The binder covers a patch of an HNH endonuclease made of two helical stretches and the long loop between them. One helix offers an arginine and a leucine, the loop carries a proline, a glycine, a threonine and a histidine, and the other helix presents two aspartates beside a tryptophan.

The target sequence is: MSANAPQGGHVARSAAMLCQDPAFRLYLDRRRRHKLQLDESQLPDGTHSEQDARDWLCAACNIRSRAELDHDYEAERTFRQVRNRFNRWRAKQRGQA

The binder is a 119-residue nanobody that starts as: QVQLQESGGGLVQAGGSLRLSCAASGYIDAIYRIGWYRQAPGKEREFVAAIRLYGSTEYADSVKGRFTISRDNAKNTVYLQMNSLKPEDTAVYYCAATLRSSSSEPPYWGQGTQVTVSS

Structure prediction before any mutation:
């Protein structure tokens, strides 16, 4: 069962799932609000669609599409850092619920 | 408070080109989506093109391949390059911005700029 590394897109699929995750989009909403020093009445939750999350992630990883994550070591490393930061944020939110 | 100022409208022969500009000021960091709508006499305002917070673009089917939206972040300005213009493109073009990803109407409108395409 040892084929050459297939063109599978495993990291790209993980990134797609992240962009679809409402919790990740909420994380981006709150991150932006904090960065802009606005309160919730000025910039409420719900400002990131799945497309916005995709665009943000691609810009953060300096790539044009998520498919590049399976073939660009630096982009994949950045993606893992983003995912780790989100997971830590998400764990803190659950602990407060 | 977002303020939008359009420029670049005018009269052009069919087949010609125009570039519209929309300069944004005020709470521009909160803009989530900015773009263009148009309204011909006796018709409802219709969507033309938009650019989202992080750069992806949307186009009405009637303008795909002829119109290009772009943004210059340094100038807080959005451009609509209109090529291969047709008499049917004649309308008042409005810049519009929203601060949320909701499906509601955009909350801020510019004053509009007239585009007239003669045959």
């Amino acid at each position: 069962m040892s084929a050459n590394a297939p063109q599978g897109g495993h990291v790209a699929r993980s990134a797609a799932m992240l962009c679809q995750d409402p919790a990740f989009r909420l994380y981006l909403d709150r991150r932006r609000r904090h960065k802009l020093q606005l309160d919730e009445s000025q910039l409420p939750d719900g400002t990131h669609s799945e497309q916005d999350a995709r665009d943000w992630l691609c810009a953060a990883c300096n790539i044009r599409s998520r498919a590049e994550l399976d073939h660009d070591y630096e982009a994949e490393r950045t993606f893992r850092q983003v995912r780790n930061r989100f997971n830590r944020w998400r764990a803190k939110q659950r602990g407060q619920a | 408070q977002v303020q939008l100022q359009e420029s670049g409208g005018g009269l052009v022969q069919a087949g010609g080109s125009l570039r519209l500009s929309c300069a944004a000021s005020g709470y521009i960091d909160a803009i989530y989506r900015i773009g263009w709508y148009r309204q011909a006499p006796g018709k409802e305002r219709e969507f033309v093109a938009a650019i989202r917070l992080y750069g992806s673009t949307e186009y009405a089917d009637s303008v795909k391949g002829r119109f290009t939206i772009s943004r210059d972040n340094a100038k807080n300005t959005v451009y609509l390059q209109m090529n291969s213009l047709k008499p049917e493109d004649t309308a008042v073009y409005y810049c519009a911005a929203t601060l949320r990803s909701s499906s509601s109407e955009p909350p801020y409108w510019g004053q509009g700029t007239q585009v007239t395409v003669s045959s």

No experiment stands behind the structures or binding outcomes here; all are computed predictions. Residues are numbered sequentially along each chain, without an antibody numbering scheme. Each round applies several swaps to the incumbent, the best design so far. Swaps are always in the binder, and target residues are labelled as such.

## Round 1: G55K/S56N/S101Y

In the binder's CDR2 loop, G55 grazes target D55 and S56 hydrogen-bonds to it. In CDR3, S101 bonds to the backbone of target G46 and rests against target T47.

In the prediction, these swaps hurt binding badly, and the starting design remains the incumbent. The variant has no reliable bound arrangement, so its contacts cannot be read. Three small residues have grown at once, which makes crowding a plausible cause.

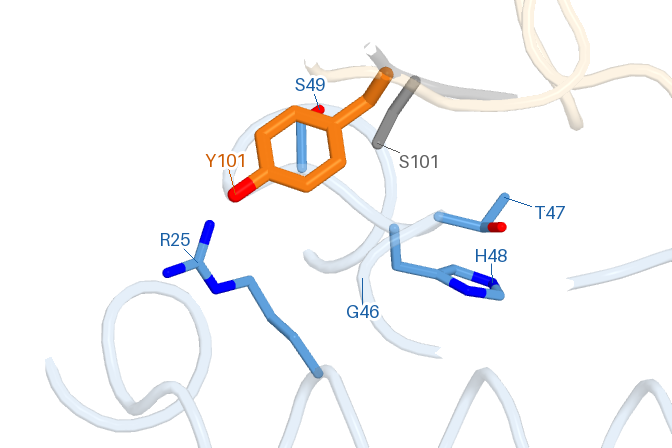
S101Y is shown with target G46, T47 and H48, with the old side chain gray, the new one orange and target residues blue. Throughout, dashed lines are the polar contacts of just the one model drawn; a bond that most other predictions lack is treated as absent in the text.

## Round 2: Y54F/R100S/S101D

Binder Y54 hydrogen-bonds to target H48 and nestles against target H48, D52, D55 and W56. Along the target's loop, binder R100 leans on target P44, and S101 meets target G46 and T47.

Predicted binding trails the incumbent's by a wide margin, and no convincing complex emerges. Phenylalanine keeps the ring but lacks the hydrogen-bonding hydroxyl, while aspartate brings negative charge toward an already acidic patch. Either could contribute.

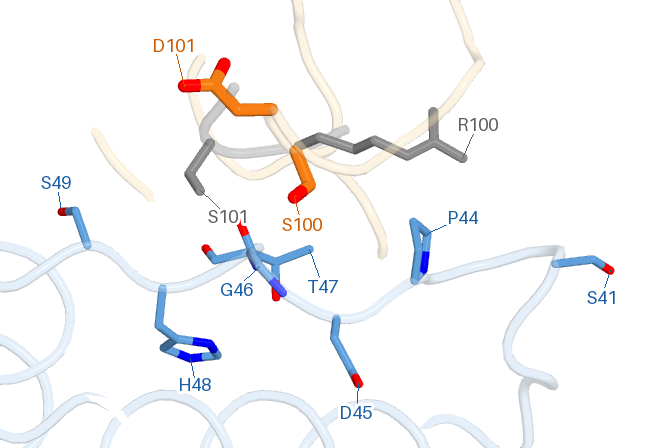
S101D and R100S are overlaid on the earlier design's pose, near target P44, G46 and T47.

## Round 3: A30G/Y32K/R52S

In CDR1, A30 brushes target R32 and L43, and Y32 lies against target T47 and D52. Binder R52 hydrogen-bonds to target S49 and forms a salt bridge with target D52.

Introducing these swaps lowers the predicted affinity, and the binder's placement becomes uncertain. Giving up an aromatic surface and a charge pair together may leave target D52 poorly covered, and glycine may loosen CDR1.

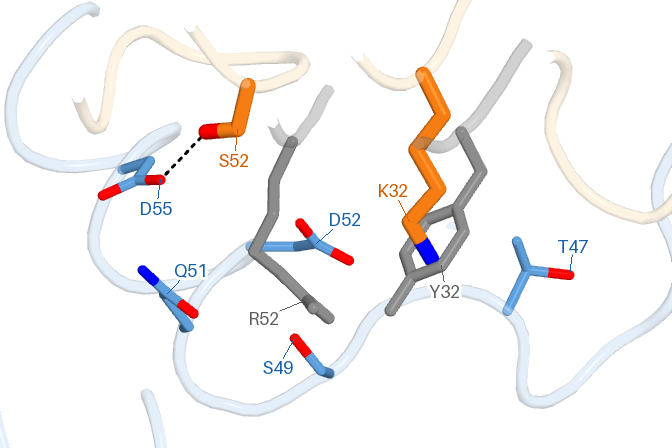
R52S and Y32K appear with target T47, S49 and D52.

## Round 4: Y27K/Y32E/S56M

Binder Y27 just reaches target Q42, Y32 sits against target T47 and D52, and S56 bonds to target D55.

After these swaps, the binder is expected to lose affinity relative to the incumbent. There is no trustworthy geometry to inspect, but glutamate would put like charge beside target D52, and methionine cannot replace the serine hydroxyl as a donor.

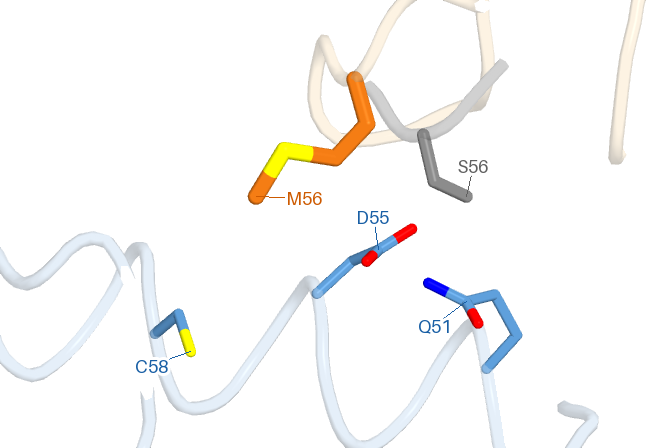
S56M is shown beside target Q51, D55 and C58.

## Round 5: R52N/G55V/S56L

All three swaps fall in CDR2, where R52 engages target S49 and D52, G55 skims target D55, and S56 hydrogen-bonds to that same aspartate.

Modelled binding suffers greatly, with no dependable docking. Valine and leucine would face a carboxylate with purely nonpolar side chains, possibly displacing its water without supplying a hydrogen bond in return.

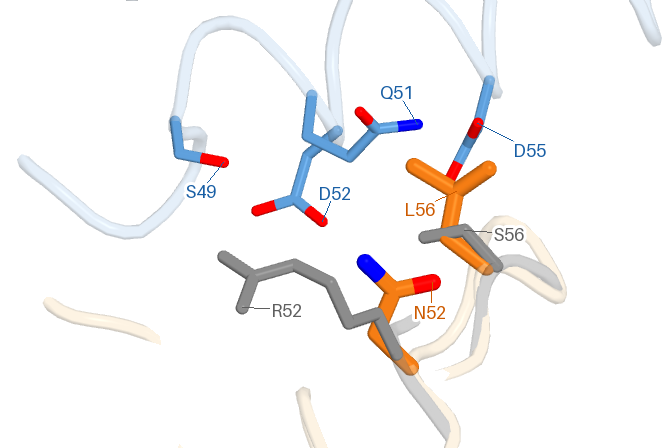
R52N and S56L are laid onto the earlier pose, with target S49, D52 and D55.

## Round 6: Y32R/R52W/Y54R

These binder residues converge on target D52, the tyrosines through close contact and the arginine through charge. Y54 also reaches target H48, D55 and W56.

The variant's computed binding falls far behind the incumbent's, and its position is unresolved. Arginines might seem suited to an acidic helix, but a flexible charged chain probably cannot fill the space of a flat ring. The bulky tryptophan may add its own strain.

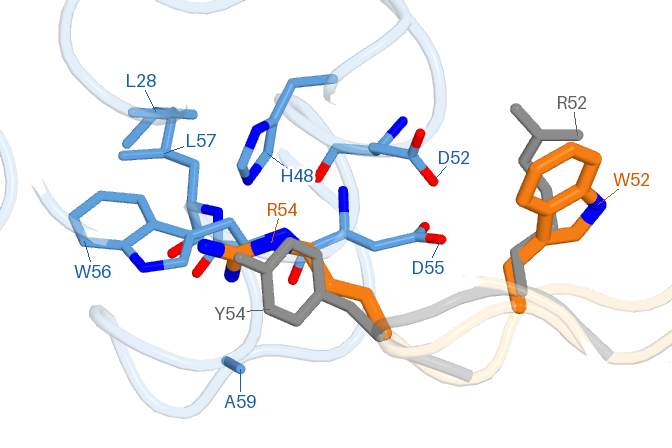
Y54R and R52W are superimposed on the earlier pose, among target H48, D52, D55 and W56.

## Round 7: L53W/S56Y/S101F

Binder L53 rests against target R32 and H48. S56 and S101 hydrogen-bond to target D55 and the target G46 backbone, respectively.

Putting aromatic rings at all three positions reduces the predicted affinity and leaves no credible bound model. Extra surface helps only where it fits, and these rings may hold the loops too far out to make their short polar contacts.

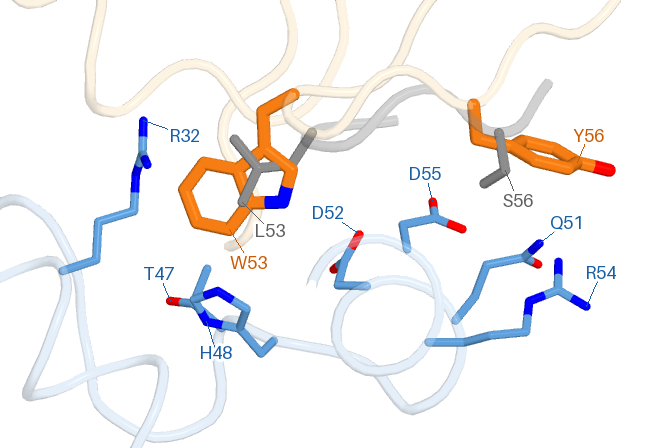
L53W and S56Y are shown with target R32, H48 and D55.

## Round 8: D29N/Y32L/Y54L

Binder D29 bonds through its backbone to target R32 and touches target L36. Y32 covers target T47 and D52, while Y54 spans target H48 and the acidic helix.

A large loss in affinity is predicted, and the binder cannot be placed with confidence. Leucine is hydrophobic but has neither tyrosine's flat face nor its hydroxyl, so greasiness alone may be insufficient at one or both sites.

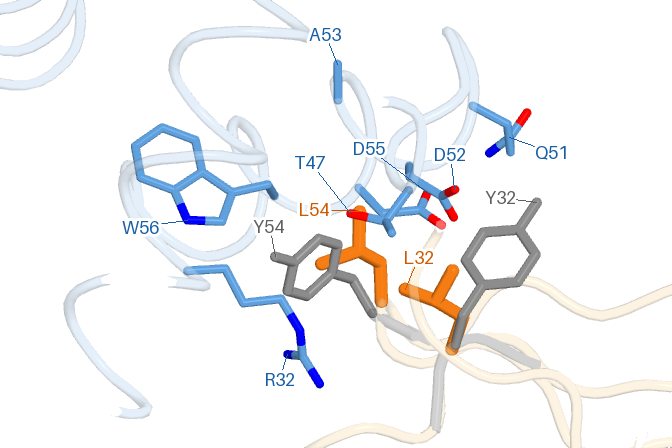
Y54L and Y32L are set on the earlier pose, beside target T47, D52, D55 and W56.

## Round 9: I31T/R52D

Binder I31 makes glancing contact with target R32, and R52 bonds to target S49 and pairs with target D52.

Evaluated computationally, the pair hurts binding severely and yields no settled complex. The charge reversal is the natural suspect, since it sets an aspartate opposite target D52, although a contribution from I31T cannot be excluded.

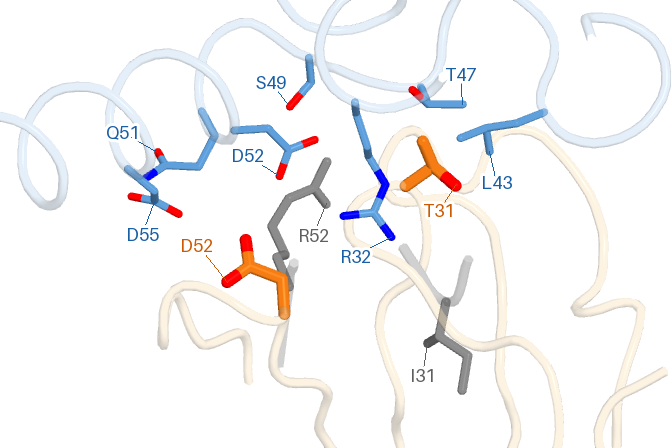
R52D and I31T are overlaid on the earlier pose, with target R32, S49 and D52.

## Round 10: Y32H/Y54K/S56H

Binder Y32 contacts target T47 and D52, Y54 lies among target H48, D52, D55 and W56, and S56 bonds to target D55.

Binding is predicted to fall well short of the incumbent's, and the new contacts are unknown. All three replacements can form hydrogen bonds, but such bonds depend on distance and direction, which these differently shaped side chains probably fail to reproduce.

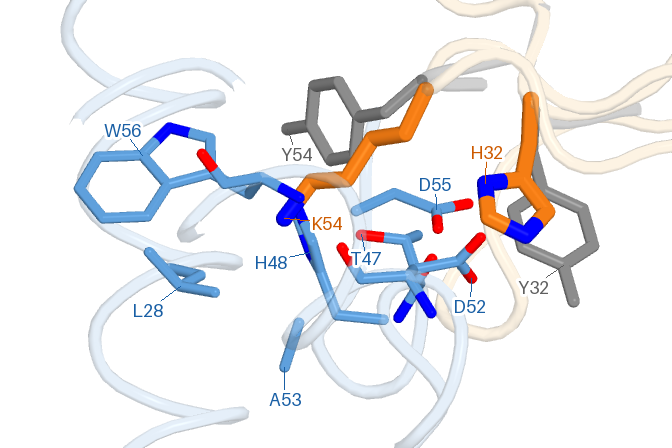
Y54K and Y32H are placed on the earlier pose, near target T47, H48, D52 and W56.

## Round 11: D29W/R52N/Y54F

Binder D29 meets target R32 and L36, R52 engages target S49 and D52, and Y54 hydrogen-bonds to target H48 while lying along the acidic helix.

These swaps sharply lower the modelled affinity, so the starting design is still the incumbent. No clear binding mode appears. As in round 2, keeping a ring at position 54 does not preserve predicted binding, which hints at a role for the hydroxyl without isolating it.

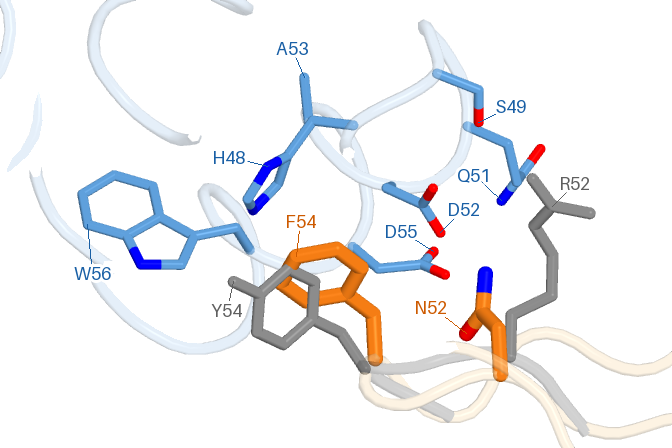
Y54F and R52N are drawn on the earlier pose, with target H48, S49, D52 and W56.

## Round 12: I31A/S101H

Binder I31 only brushes target R32. S101 hydrogen-bonds to the backbone of target G46 and sits against target T47.

After these swaps, the binder shows a large predicted gain in affinity and becomes the incumbent, carrying both forward.

H101 makes a backbone-to-backbone hydrogen bond with target G46 and lies against target H48 and S49, while A31 lightly touches target R32 and L43. Elsewhere, binder L53 gains contact with target D52 and L99 with target P44. Binder R52 loses both its bond to target S49 and its salt bridge, so those interactions appear dispensable in this arrangement. A compact polar ring plausibly fits the target's loop well and shifts how the binder sits, though the two swaps are not tested separately.

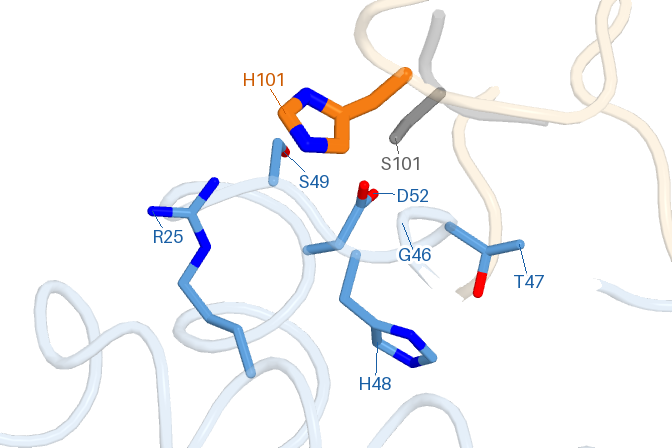
S101H is shown with target G46, T47, H48 and S49.

## Round 13: R33Y/L99I

In the new incumbent, R33 of CDR1 forms a salt bridge with target D52 and bonds to the backbone of target T47. L99 of CDR3 rests on target P44.

The swaps hurt predicted binding and are dropped. Y33 finds no lasting contact and I99 merely grazes target T47, although H101 gains a bond to the target H48 backbone. Tyrosine cannot supply the charge pair, and isoleucine, branching nearer the backbone, may be the wrong shape to reach the proline.

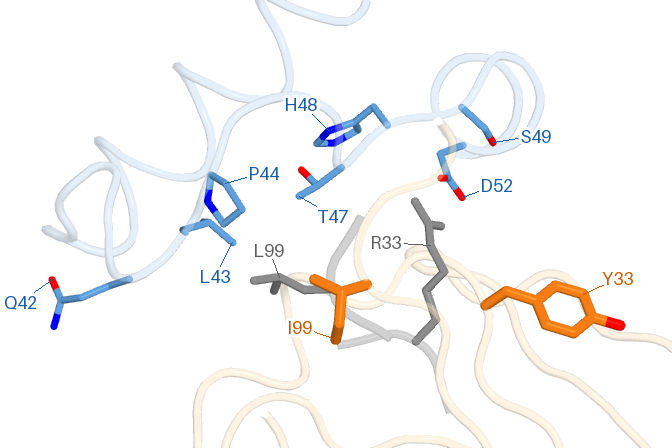
L99I and R33Y appear with target P44, T47 and D52.

## Round 14: D29F/A31I/P107A

Binder D29 now has no persistent target contact, and neither does P107 in CDR3. A31, which returns here to its original isoleucine, skims target R32 and L43.

Predicted binding surpasses the incumbent's, and this variant takes its place.

I31 bonds through its backbone to target R32 and presses against target L38, while binder L99 and H101 both gain contact with target T47. The larger nonpolar side chain at position 31 plausibly suits the target leucine. Yet the starting design has the same isoleucine without these contacts, so its surroundings seem to matter. F29 and A107 make no steady contact with the target, leaving any contribution from them unexplained.

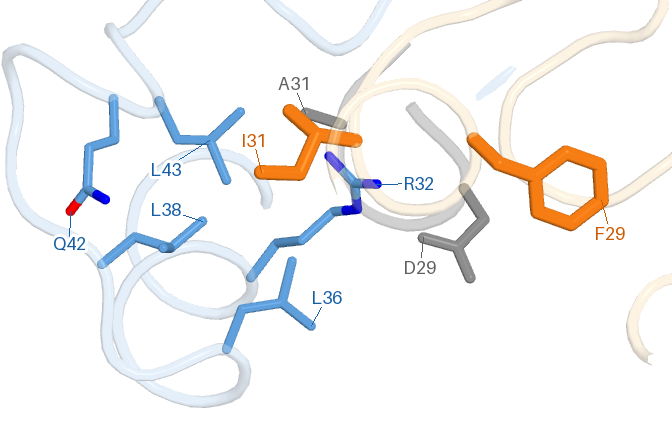
A31I and D29F are shown near target R32, L36 and L38.

## Round 15: I31N/R52Y

Binder I31 holds target R32 by a backbone bond and touches target L38. R52 now lies against target Q51.

Introducing the pair lowers the expected affinity, and the incumbent stays. N31 bonds to target R32 and touches target L43, and Y52 contacts target Q51 and D52. Other contacts form too, including a bond from binder S56 to target Q51. However, binder Y27 loses its bond to target Q42, and R33 loses its bond to target T47 and its salt bridge with target D52. Those losses may outweigh the gains.

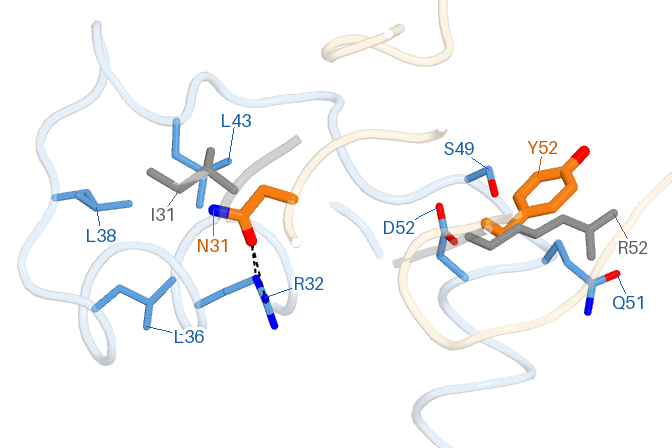
I31N and R52Y appear with target R32, L43, Q51 and D52.

## Round 16: A30D/R52Y

Binder A30 hydrogen-bonds through its backbone to target R32, and R52 leans on target Q51.

After these swaps, predicted affinity is about level with the incumbent's, and neither is kept. D30 retains the backbone bond and adds a salt bridge to target R32, while Y52 again meets target Q51 and D52. Binder I31 trades its contacts with target R32 and L38 for target L43, and R33 loses its bond to target T47 but keeps its salt bridge. Gains and losses seem to cancel, and the surviving R33 charge pair may partly explain the difference from round 15.

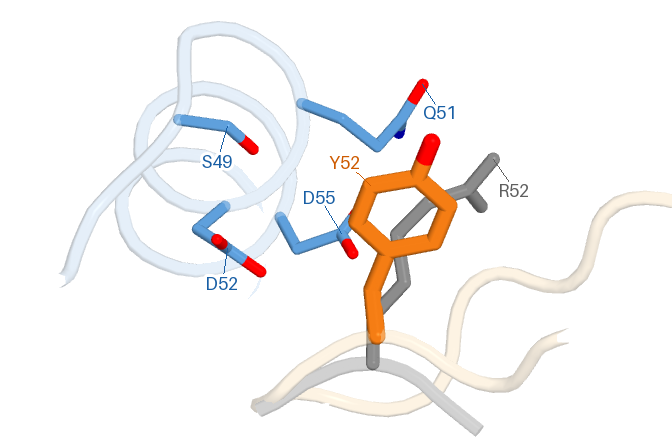
R52Y is shown beside target S49, Q51, D52 and D55.

## Round 17: R52Q/L99W

Binder R52 touches target Q51, and L99 fits against target P44 and T47.

In the calculation, these swaps hurt binding. Q52 scarcely reaches target D52, while W99 keeps the leucine's partners. Binder L53 gains contact with target T47 and S56 bonds to target Q51, but R100 loses target P44 and Y27 loses its bond to target Q42. The larger ring may be nudging its neighbours off the target's loop.

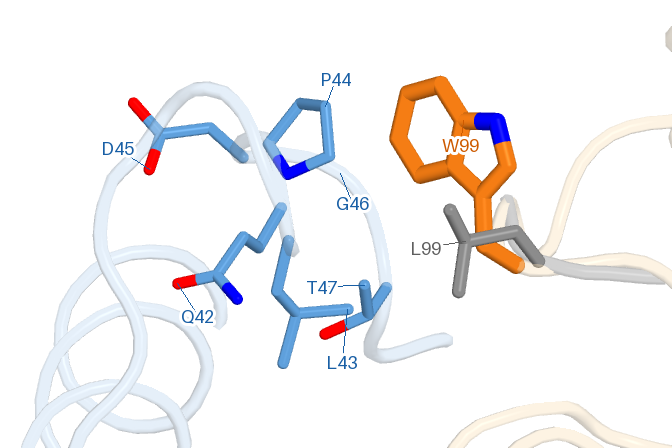
L99W is shown with target Q42, P44 and T47.

## Round 18: Y27N/Y54T

Binder Y27 bonds to the backbone of target Q42. Y54 still bonds to target H48 and lies against it and target D52, D55 and W56.

Modelled binding trails far behind the incumbent's, with no reliable structure for the complex. Both replacements are much shorter than tyrosine, and threonine, despite its hydroxyl, probably cannot span the target's loop and helix.

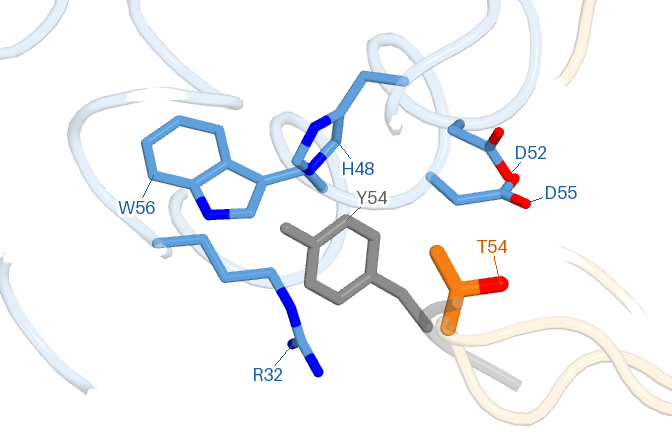
Y54T appears among target H48, D52, D55 and W56.

## Round 19: L53R/Y54T/S56R

Binder L53 lies against target H48 and D52, Y54 bridges target H48 and the acidic helix, and S56 bonds to target D55.

These swaps greatly lower the predicted affinity, and the incumbent stands. The variant's placement is too uncertain to interpret. As in round 6, added arginines apparently cannot make up for the close fit of the residues removed.

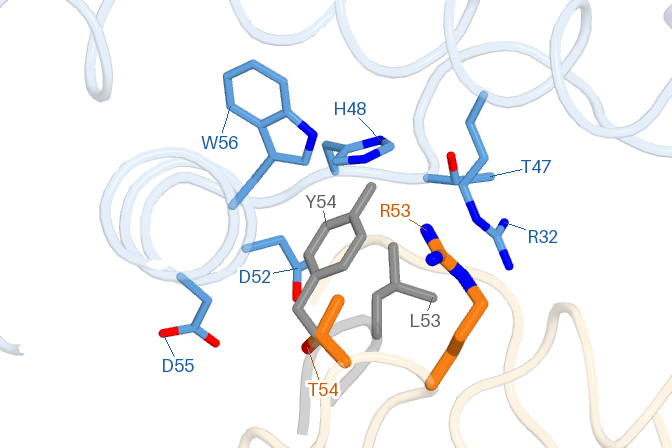
Y54T and L53R are laid onto the earlier pose, with target R32, H48, D52 and W56.

## What the target wants

The best design overall comes from round 14: QVQLQESGGGLVQAGGSLRLSCAASGYIFAIYRIGWYRQAPGKEREFVAAIRLYGSTEYADSVKGRFTISRDNAKNTVYLQMNSLKPEDTAVYYCAATLRHSSSEPAYWGQGTQVTVSS

It differs from the start by D29F/S101H/P107A and is predicted to bind far better, though its modelled interface is only moderately certain.

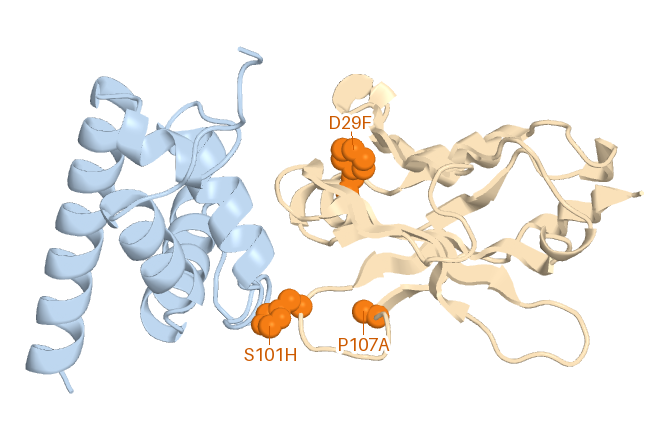
The final complex shows the target in pale blue and the binder in pale orange, with side chains that differ from the start as orange spheres.

Around target H48 and the acidic helix, the predictions favor tyrosine at binder position 54, flanked by a nonpolar L53 and a small hydrogen-bond donor, S56. Every variant lacking Y54 fares far worse, although none changes it alone. Arginine at position 33 supplies the charge partner for target D52. Position 52 can accept tyrosine alongside A30D, but its other variants all lose ground.

Along the target's loop, the predictions favor leucine at 99 and arginine at 100 against target P44, with histidine at 101 following target G46 through S49. In CDR1, they favor Y27 reaching the target Q42 backbone and a nonpolar I31 against target L38, with the backbone at 30 and 31 bonding to target R32.

Because the swaps come in groups, what to avoid is also an inference. The predictions disfavor replacing binder Y54, Y32 or R33, enlarging S56, placing acidic residues opposite target D52, and adding bulk or positive charge at the expense of a close fit.